# Reading a toxin's aromatic helix: a binder design study

The surface covered here is a mostly greasy, aromatic strip along one helix of the target, bordered by strands and loops that carry charged groups. The target is a RelE/ParE family toxin from Eggerthellaceae, part of a type II toxin-antitoxin system. The binder is a small helical protein of 70 residues.

Target sequence: MNTDFSICVTDAFDDDLRDVLSYLMVDCGSPNAAERMVRAVDRAKELLTCSPFMNAVSSRPRWLGRSYREHYVLKYVIVYRIDGEVVWFLRLFHQTQLYERFVTEWAGSK

Starting binder, the first reference: SNEEIRAFVEMVAAQGAEQFITFLDIALEAVDDPKQKEELESIKGKAERDFDNLTEQLVEELTDFLIKYQ

Predicted complex (target, then binder):
């Protein structure tokens, strides 16, 4: 039948998600945004159990040689890797953190 | 590489005009050269004008900028 992948999360991902939810609830004062984020992560888990290869392998220098993939949820990015029949959620970053890292590397390469 | 730059800009643009402009603001803070700042400001102004309909032309302009000054 279908190959269904399982989702596992690392401690780093859990910490990242906790930080994001705290930011949305406390700093932004938006429990609705935090709830939407939880739902979006849950939806990403559902989608990636069925279609884990839908996102191409990232070629970012920081991910070099590790076969990391990126899945966007709202304004955040789930960094994940496929290992056998397991999808490992590794990190959760705000998009601007990725933009800042890209710009720093681009400017430094001059 | 040029392919990495193109893929990154396409990914940012796929998130919409707000994210495209957010990236431009971050790039503007990192760039010191007045000519490069002027080029980025021009791209940003166009993106703000066409906020609801981010064009492939603007994606190409930012891609070309990053490739030119890498």
């Amino acid at each position: 039948m279908n190959t269904d992948f399982s989702i596992c999360v690392t401690d780093a991902f859990d910490d990242d998600l906790r930080d994001v939810l705290s930011y949305l609830m406390v700093d932004c004062g938006s429990p609705n945004a935090a709830e939407r984020m939880v739902r979006a992560v849950d939806r990403a888990k559902e989608l990636l159990t069925c279609s884990p290869f839908m996102n191409a392998v990232s070629s970012r220098p920081r991910w070099l040689g590790r076969s990391y993939r990126e899945h966007y949820v709202l304004k955040y990015v789930i960094v994940y890797r496929i290992d056998g029949e397991v999808v490992w959620f590794l990190r959760l970053f705000h998009q601007t953190q990725l933009y800042e890292r890209f710009v720093t590397e681009w400017a430094g390469s001059k | 590489s040029n392919e990495e730059i193109r893929a990154f800009v396409e990914m940012v643009a796929a998130q919409g005009a707000e994210q495209f402009i957010t990236f431009l603001d971050i790039a503007l803070e990192a760039v010191d050269d007045p000519k490069q700042k002027e080029e980025l400001e021009s791209i940003k102004g166009k993106a703000e004008r066409d906020f609801d309909n981010l064009t492939e032309q603007l994606v190409e302009e930012l891609t070309d900028f990053l490739i030119k000054y890498q």

On the target, Y99, F102, V103 and W106 form the helical strip; E70 and Y72 lie on nearby strands, and R60 and K75 in loops. The starting binder meets the strip with F8, V12, F23, I26 and L66, while its E18 forms a salt bridge with the target's K75. All structures and outcomes below are computed, not measured in a laboratory. Each variant is compared with the reference current at that point.

## 1. F8W

Q: Binder F8, on helix 1, touches the target's R60, L98, Y99 and F102. What happens when the mutation F8W puts a larger aromatic ring there?

A: The variant is predicted to bind about as well as the reference, which stays unchanged. W8 keeps L98, Y99 and F102 but loses R60, and the binder's Q19 loses its hydrogen bond to Y99. These losses may offset what the larger ring offers.

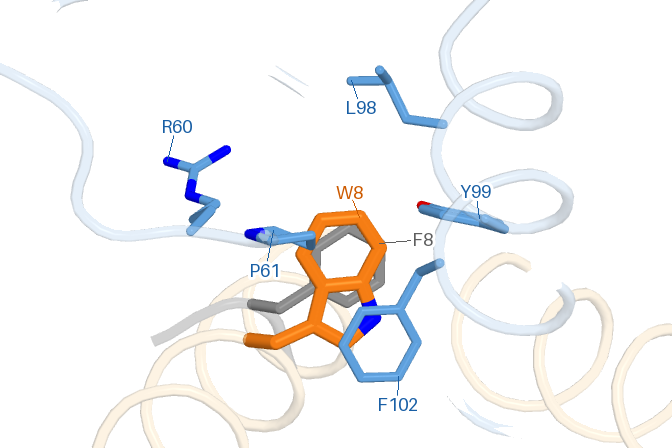
Close-up of F8W, with the old side chain gray, the new one orange, and target residues R60, P61, L98, Y99 and F102 blue. In every panel, a dashed line is a polar contact in that particular model; only those that persist from model to model count as bonds in the text.

## 2. F8I and F23Y

Q: Two binder mutations come together: F8I, where F8 meets R60, L98, Y99 and F102, and F23Y, where F23 on helix 2 lies against Y99, F102 and V103. Does the target accept both?

A: No; this variant is expected to be a far weaker binder, and the reference stays. The model gives no reliable placement for either new residue. Losing an aromatic ring at position 8 may hurt beside Y99 and F102, but the pair cannot be untangled.

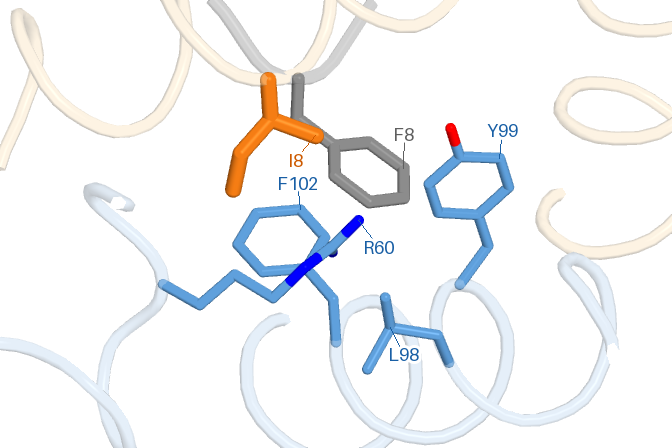
Close-up of F8I, with target residues R60, L98, Y99 and F102 drawn.

## 3. Q15G and Y69H

Q: Binder Q15 rests against the target's Y72, and Y69, near the binder's end, makes only slight contact with W106 and K110. How much do Q15G and Y69H change?

A: Very little: the variant is computed to be neither favorable nor unfavorable, so neither mutation is kept. G15 has no lasting contact with the target, and H69 still grazes W106. The original side chains perhaps contributed little, though opposing effects could also cancel.

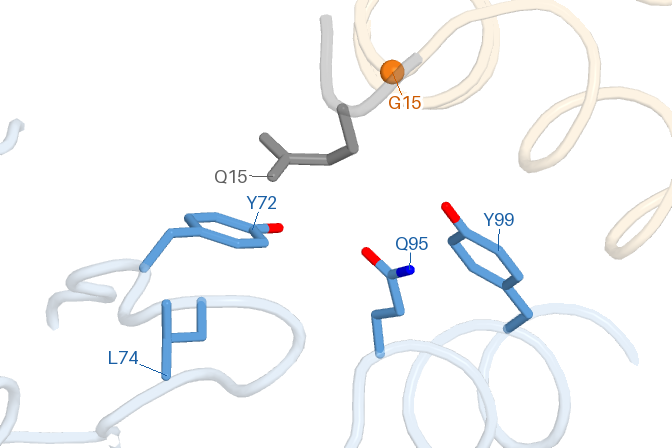
Close-up of Q15G, with target residues Y72, L74, Q95 and Y99 drawn.

## 4. E4R and L66R

Q: Binder E4 touches the target's S59. L66, on helix 4, sits against F102 and W106, and its backbone hydrogen-bonds to W106. What if E4R and L66R make both positions positively charged?

A: The variant is computed to be strongly unfavorable, and the reference is retained. Neither arginine has a trustworthy modelled position. A charge at 66 probably suits the greasy F102 and W106 poorly, but E4R may share the blame.

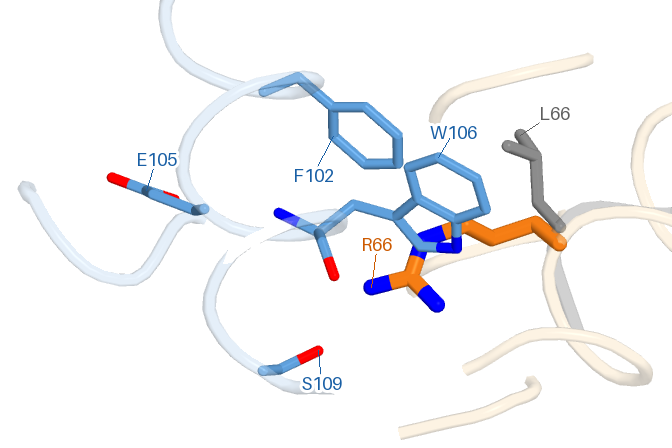
Close-up of L66R, laid onto the earlier design's pose, with target residues F102, E105, W106 and S109 drawn.

## 5. V12D and L66D

Q: Binder V12 leans on the target's Y99, while L66 again covers F102 and W106. Would negative charges, through V12D and L66D, fare differently?

A: They are predicted to bind much worse, and neither is carried forward. No dependable contacts can be read for the new residues. Both mutations place a charge where a greasy side chain met an aromatic one, a likely mismatch, though their separate shares are unknown.

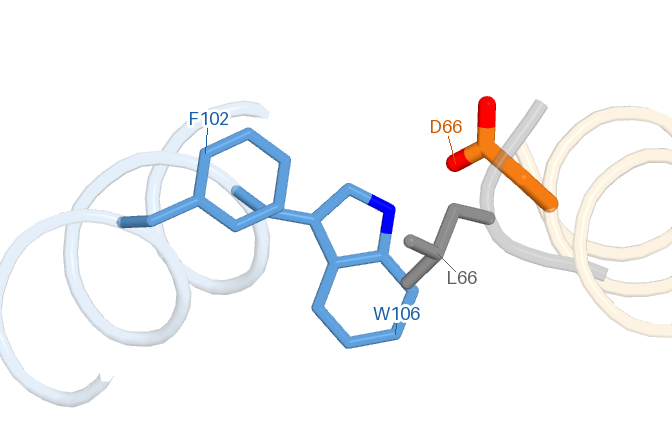
Close-up of L66D, laid onto the earlier design's pose, with target residues F102 and W106 drawn.

## 6. F23Q

Q: Binder F23 contacts the target's Y99, F102 and V103. Can a polar side chain replace it in the single mutation F23Q?

A: Apparently not: a far weaker binder is expected, so F23 remains. The model does not place Q23 with confidence. Because this mutation stands alone, the loss belongs to position 23, where a polar amide probably makes a poor substitute for a greasy ring.

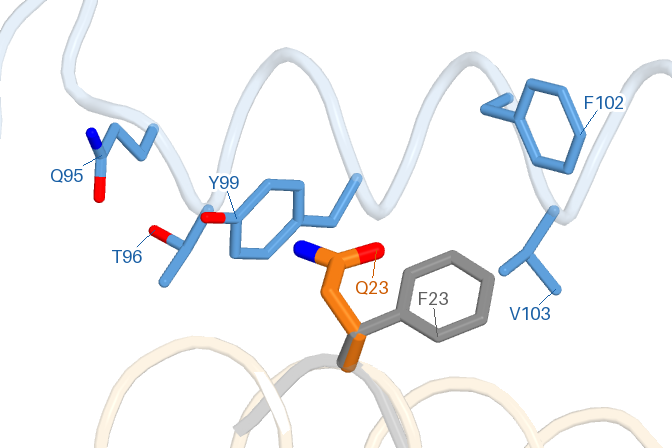
Close-up of F23Q, laid onto the earlier design's pose, with target residues Q95, T96, Y99, F102 and V103 drawn.

## 7. E18L and Y69L

Q: Binder E18 forms a salt bridge with the target's K75, and Y69 lightly touches W106 and K110. What do E18L and Y69L do together?

A: This variant is predicted to bind worse, and the reference stands. Where the two leucines settle is uncertain. Leucine cannot form the charge pair with K75, which may explain part of the loss, but Y69L could contribute too.

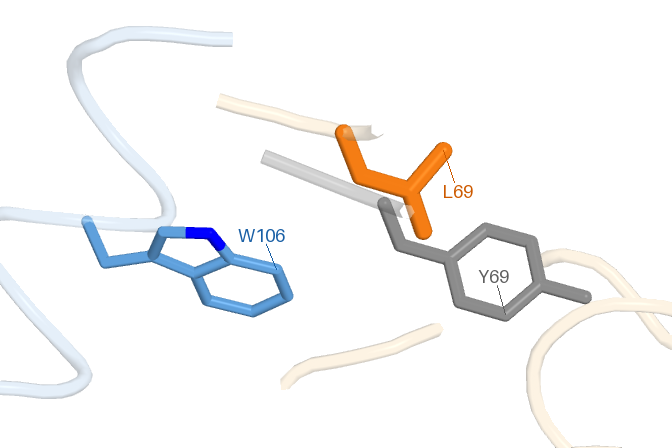
Close-up of Y69L, with target residue W106 drawn.

## 8. F8R and I26Y

Q: Binder F8 touches R60, L98, Y99 and F102; I26, on helix 2, touches T96, Y99, E100 and V103. Are F8R and I26Y tolerated?

A: The pair is computed to be unfavorable, and neither mutation is adopted. The new side chains have no reliable pose. Arginine at 8 brings a positive charge near the target's own R60, a plausible problem, yet I26Y may matter as much.

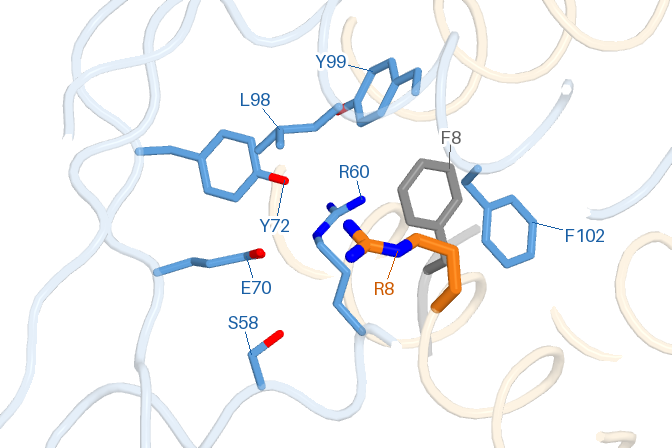
Close-up of F8R, with target residues S58, R60, E70, Y72, L98, Y99 and F102 drawn.

## 9. M11Y

Q: Binder M11, on helix 1, lies against the target's Y72. Does M11Y, an aromatic residue with a hydroxyl, improve on it?

A: No real change is predicted in binding, so M11 stays. Y11 hydrogen-bonds to Y72, but the binder's Q15 loses its own contact with that residue. The gain and the loss may roughly balance.

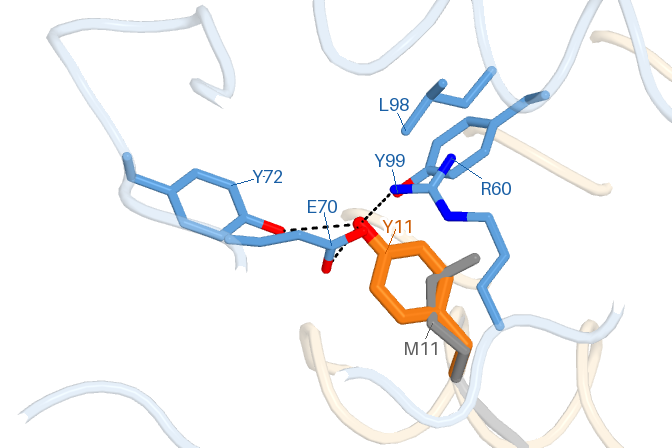
Close-up of M11Y, with the old binder laid onto the new pose and target residues R60, E70, Y72, L98 and Y99 drawn.

## 10. M11K and A27L

Q: M11 still meets the target's Y72, and A27, on helix 2, only grazes V103. What follows from M11K and A27L together?

A: A stronger binder is expected, and both mutations enter the reference. K11 forms a salt bridge with the target's E70, while L27 covers V103 and W106. Opposite charges in one place and added greasy surface in the other both look helpful, but the gain cannot be divided between them.

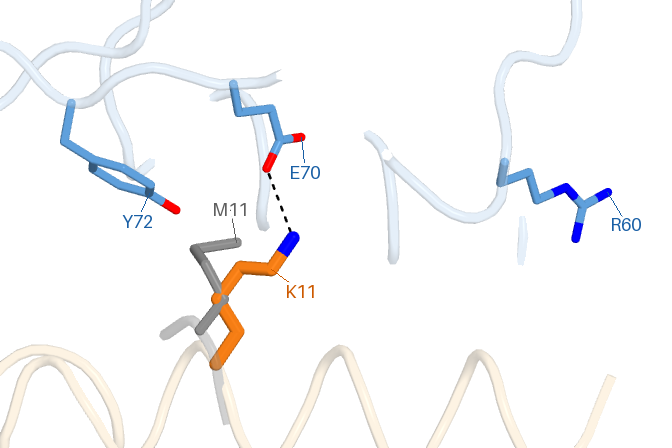
Close-up of M11K, with target residues R60, E70 and Y72 drawn.

## 11. I26K

Q: In the updated reference, binder I26 contacts the target's Y99, E100 and V103. Could I26K exploit the nearby acid, E100?

A: The model says no: the variant is predicted to bind far worse, and I26 is kept. K26 has no confidently modelled contacts, so a salt bridge with E100 cannot be claimed. Losing greasy contact with Y99 and V103 probably costs more than the charge returns.

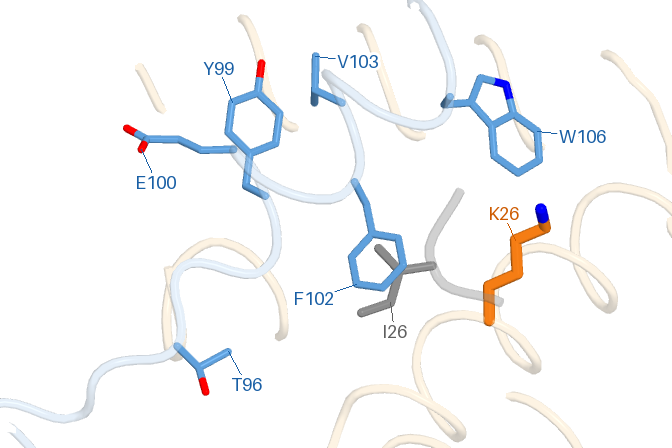
Close-up of I26K, with target residues T96, Y99, E100, F102, V103 and W106 drawn.

## 12. D25N and T55K

Q: Neither D25, on helix 2, nor T55, on helix 4, has a steady contact with the target. Are D25N and T55K therefore harmless?

A: Not in this prediction: the variant is expected to be a far weaker binder, and both mutations are dropped. Neither new residue is placed reliably. The contacts do not explain the result, nor do they show which mutation is responsible.

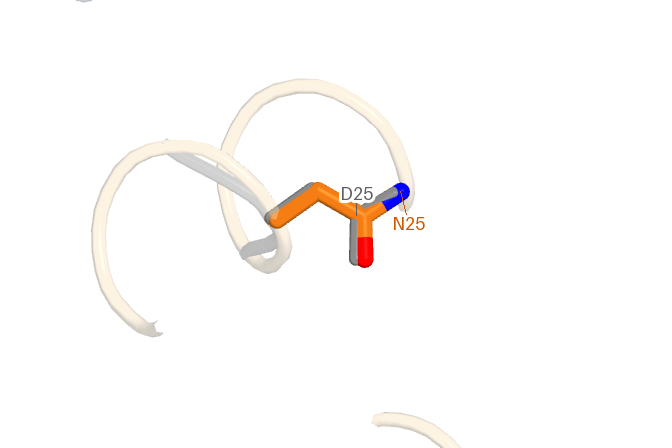
Close-up of D25N, laid onto the earlier design's pose, with no target residue close enough to be drawn.

## 13. F8H and Q70L

Q: Binder F8 now touches the target's Y99 and F102, and Q70, the last residue, brushes W106, S109 and K110. Can F8H and Q70L replace them?

A: The combination is computed to be highly unfavorable, leaving the reference as it was. No firm pose emerges for H8 or L70. Histidine is a smaller, more polar ring than phenylalanine, which may suit Y99 and F102 less well, but Q70L remains a possible cause.

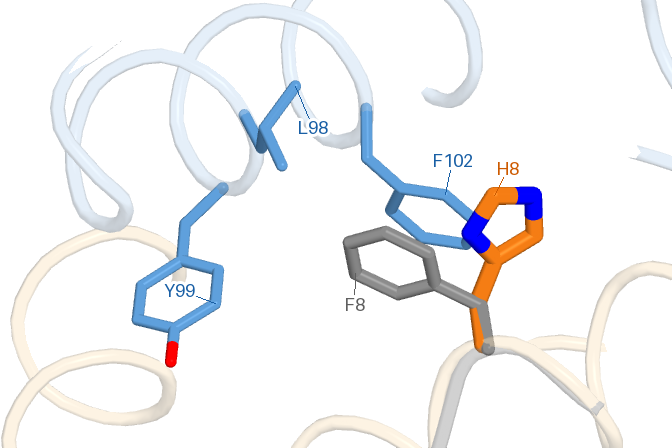
Close-up of F8H, laid onto the earlier design's pose, with target residues L98, Y99 and F102 drawn.

## 14. F8W, in the updated reference

Q: F8W returns, now alongside K11 and L27. F8 touches the target's Y99 and F102; does the new setting alter the answer?

A: It does: the variant is predicted to bind better, and W8 joins the reference. W8 reaches R60, P61, L98, Y99 and F102. Elsewhere, K11 gains a hydrogen bond to S58 and Q19 gains one to Q95. The larger ring's wider contact is a likely contributor.

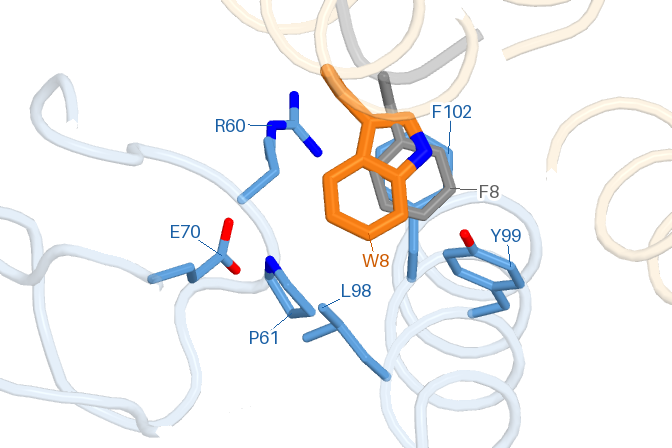
Close-up of F8W, with target residues R60, P61, E70, L98, Y99 and F102 drawn.

## 15. K11Y

Q: Binder K11 has a salt bridge with the target's E70 and a hydrogen bond to S58. Would K11Y do as well?

A: Much worse binding is predicted, so K11 stays. Y11 contacts R60 and hydrogen-bonds to R60 and Y72. However, the binder's E4 loses salt bridges with R60 and R62, and Q15 loses Y72. Tyrosine cannot replace lysine's charge opposite E70, a probable part of the cost.

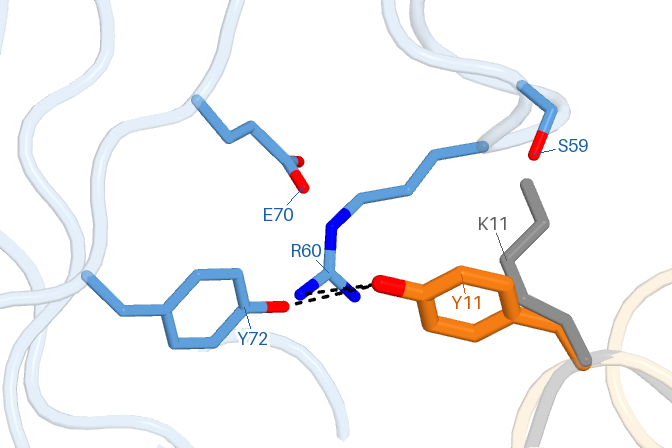
Close-up of K11Y, with the old binder laid onto the new pose and target residues S59, R60, E70 and Y72 drawn.

## 16. Q15W and T55K

Q: Binder Q15 touches the target's Y72, while T55 has no steady contact. What do Q15W and T55K bring?

A: The variant is computed to be favorable, and both mutations are carried forward. W15 spans Y72, V77, L98 and Y99; K55 still has no steady contact. Q19 trades its hydrogen bonds to Q95 and Y99 for one to Y72. The broad aromatic surface of W15 probably helps, though T55K's share is untested.

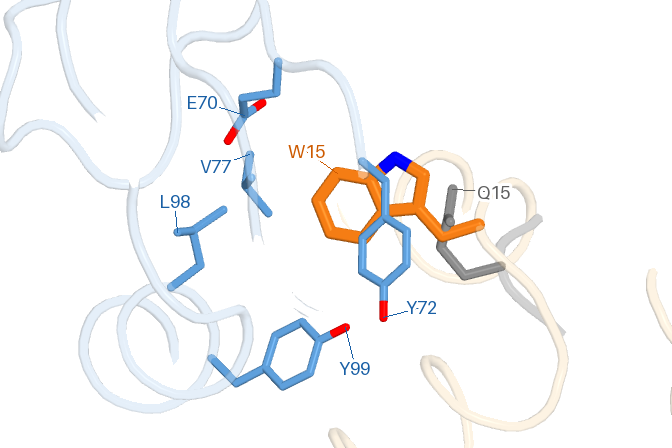
Close-up of Q15W, with target residues E70, Y72, V77, L98 and Y99 drawn.

## The final design

The last variant is the overall best. It carries F8W, M11K, Q15W, A27L and T55K, and is expected to be a far stronger binder than the starting design.

Final binder: SNEEIRAWVEKVAAWGAEQFITFLDILLEAVDDPKQKEELESIKGKAERDFDNLKEQLVEELTDFLIKYQ

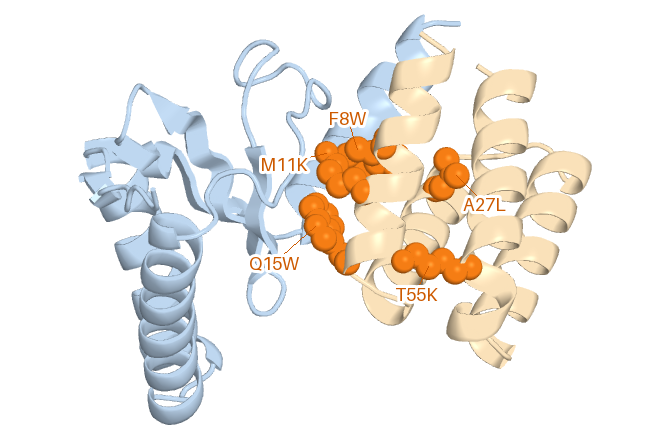
The whole final complex, with the target pale blue, the binder pale orange, and the side chains that differ from the start shown as orange spheres.

## What this target wants from a binder

The predictions favor a broad, greasy face against the target's Y99, F102, V103 and W106. At binder position 8, a large aromatic residue looks best: tryptophan was neutral at first and helpful later, so its value depends on its surroundings. Isoleucine, arginine and histidine there all came with losses, but always beside a second mutation. Position 23 favors phenylalanine, with the clearest warning against glutamine. Position 26 favors isoleucine over lysine, even with E100 nearby. Leucine suits 66 and probably 27, though neither was tested alone.

Around this core, charges should match. Lysine at 11 faces the target's E70, and replacing it with tyrosine was costly. Glutamate at 18 pairs with K75, and glutamate at 4 pairs with R60 and R62 in the final model; changes at both were tested only in company. At 15, tryptophan offers wide contact with Y72 and Y99, whereas glycine appeared tolerable but added nothing.

The main things to avoid are charged or polar side chains against the greasy strip, and the assumption that residues without contacts are free to change. D25N with T55K was predicted to be very harmful, yet T55K later sat in an improved variant. That casts suspicion on D25N without proving it, since the surroundings had also changed.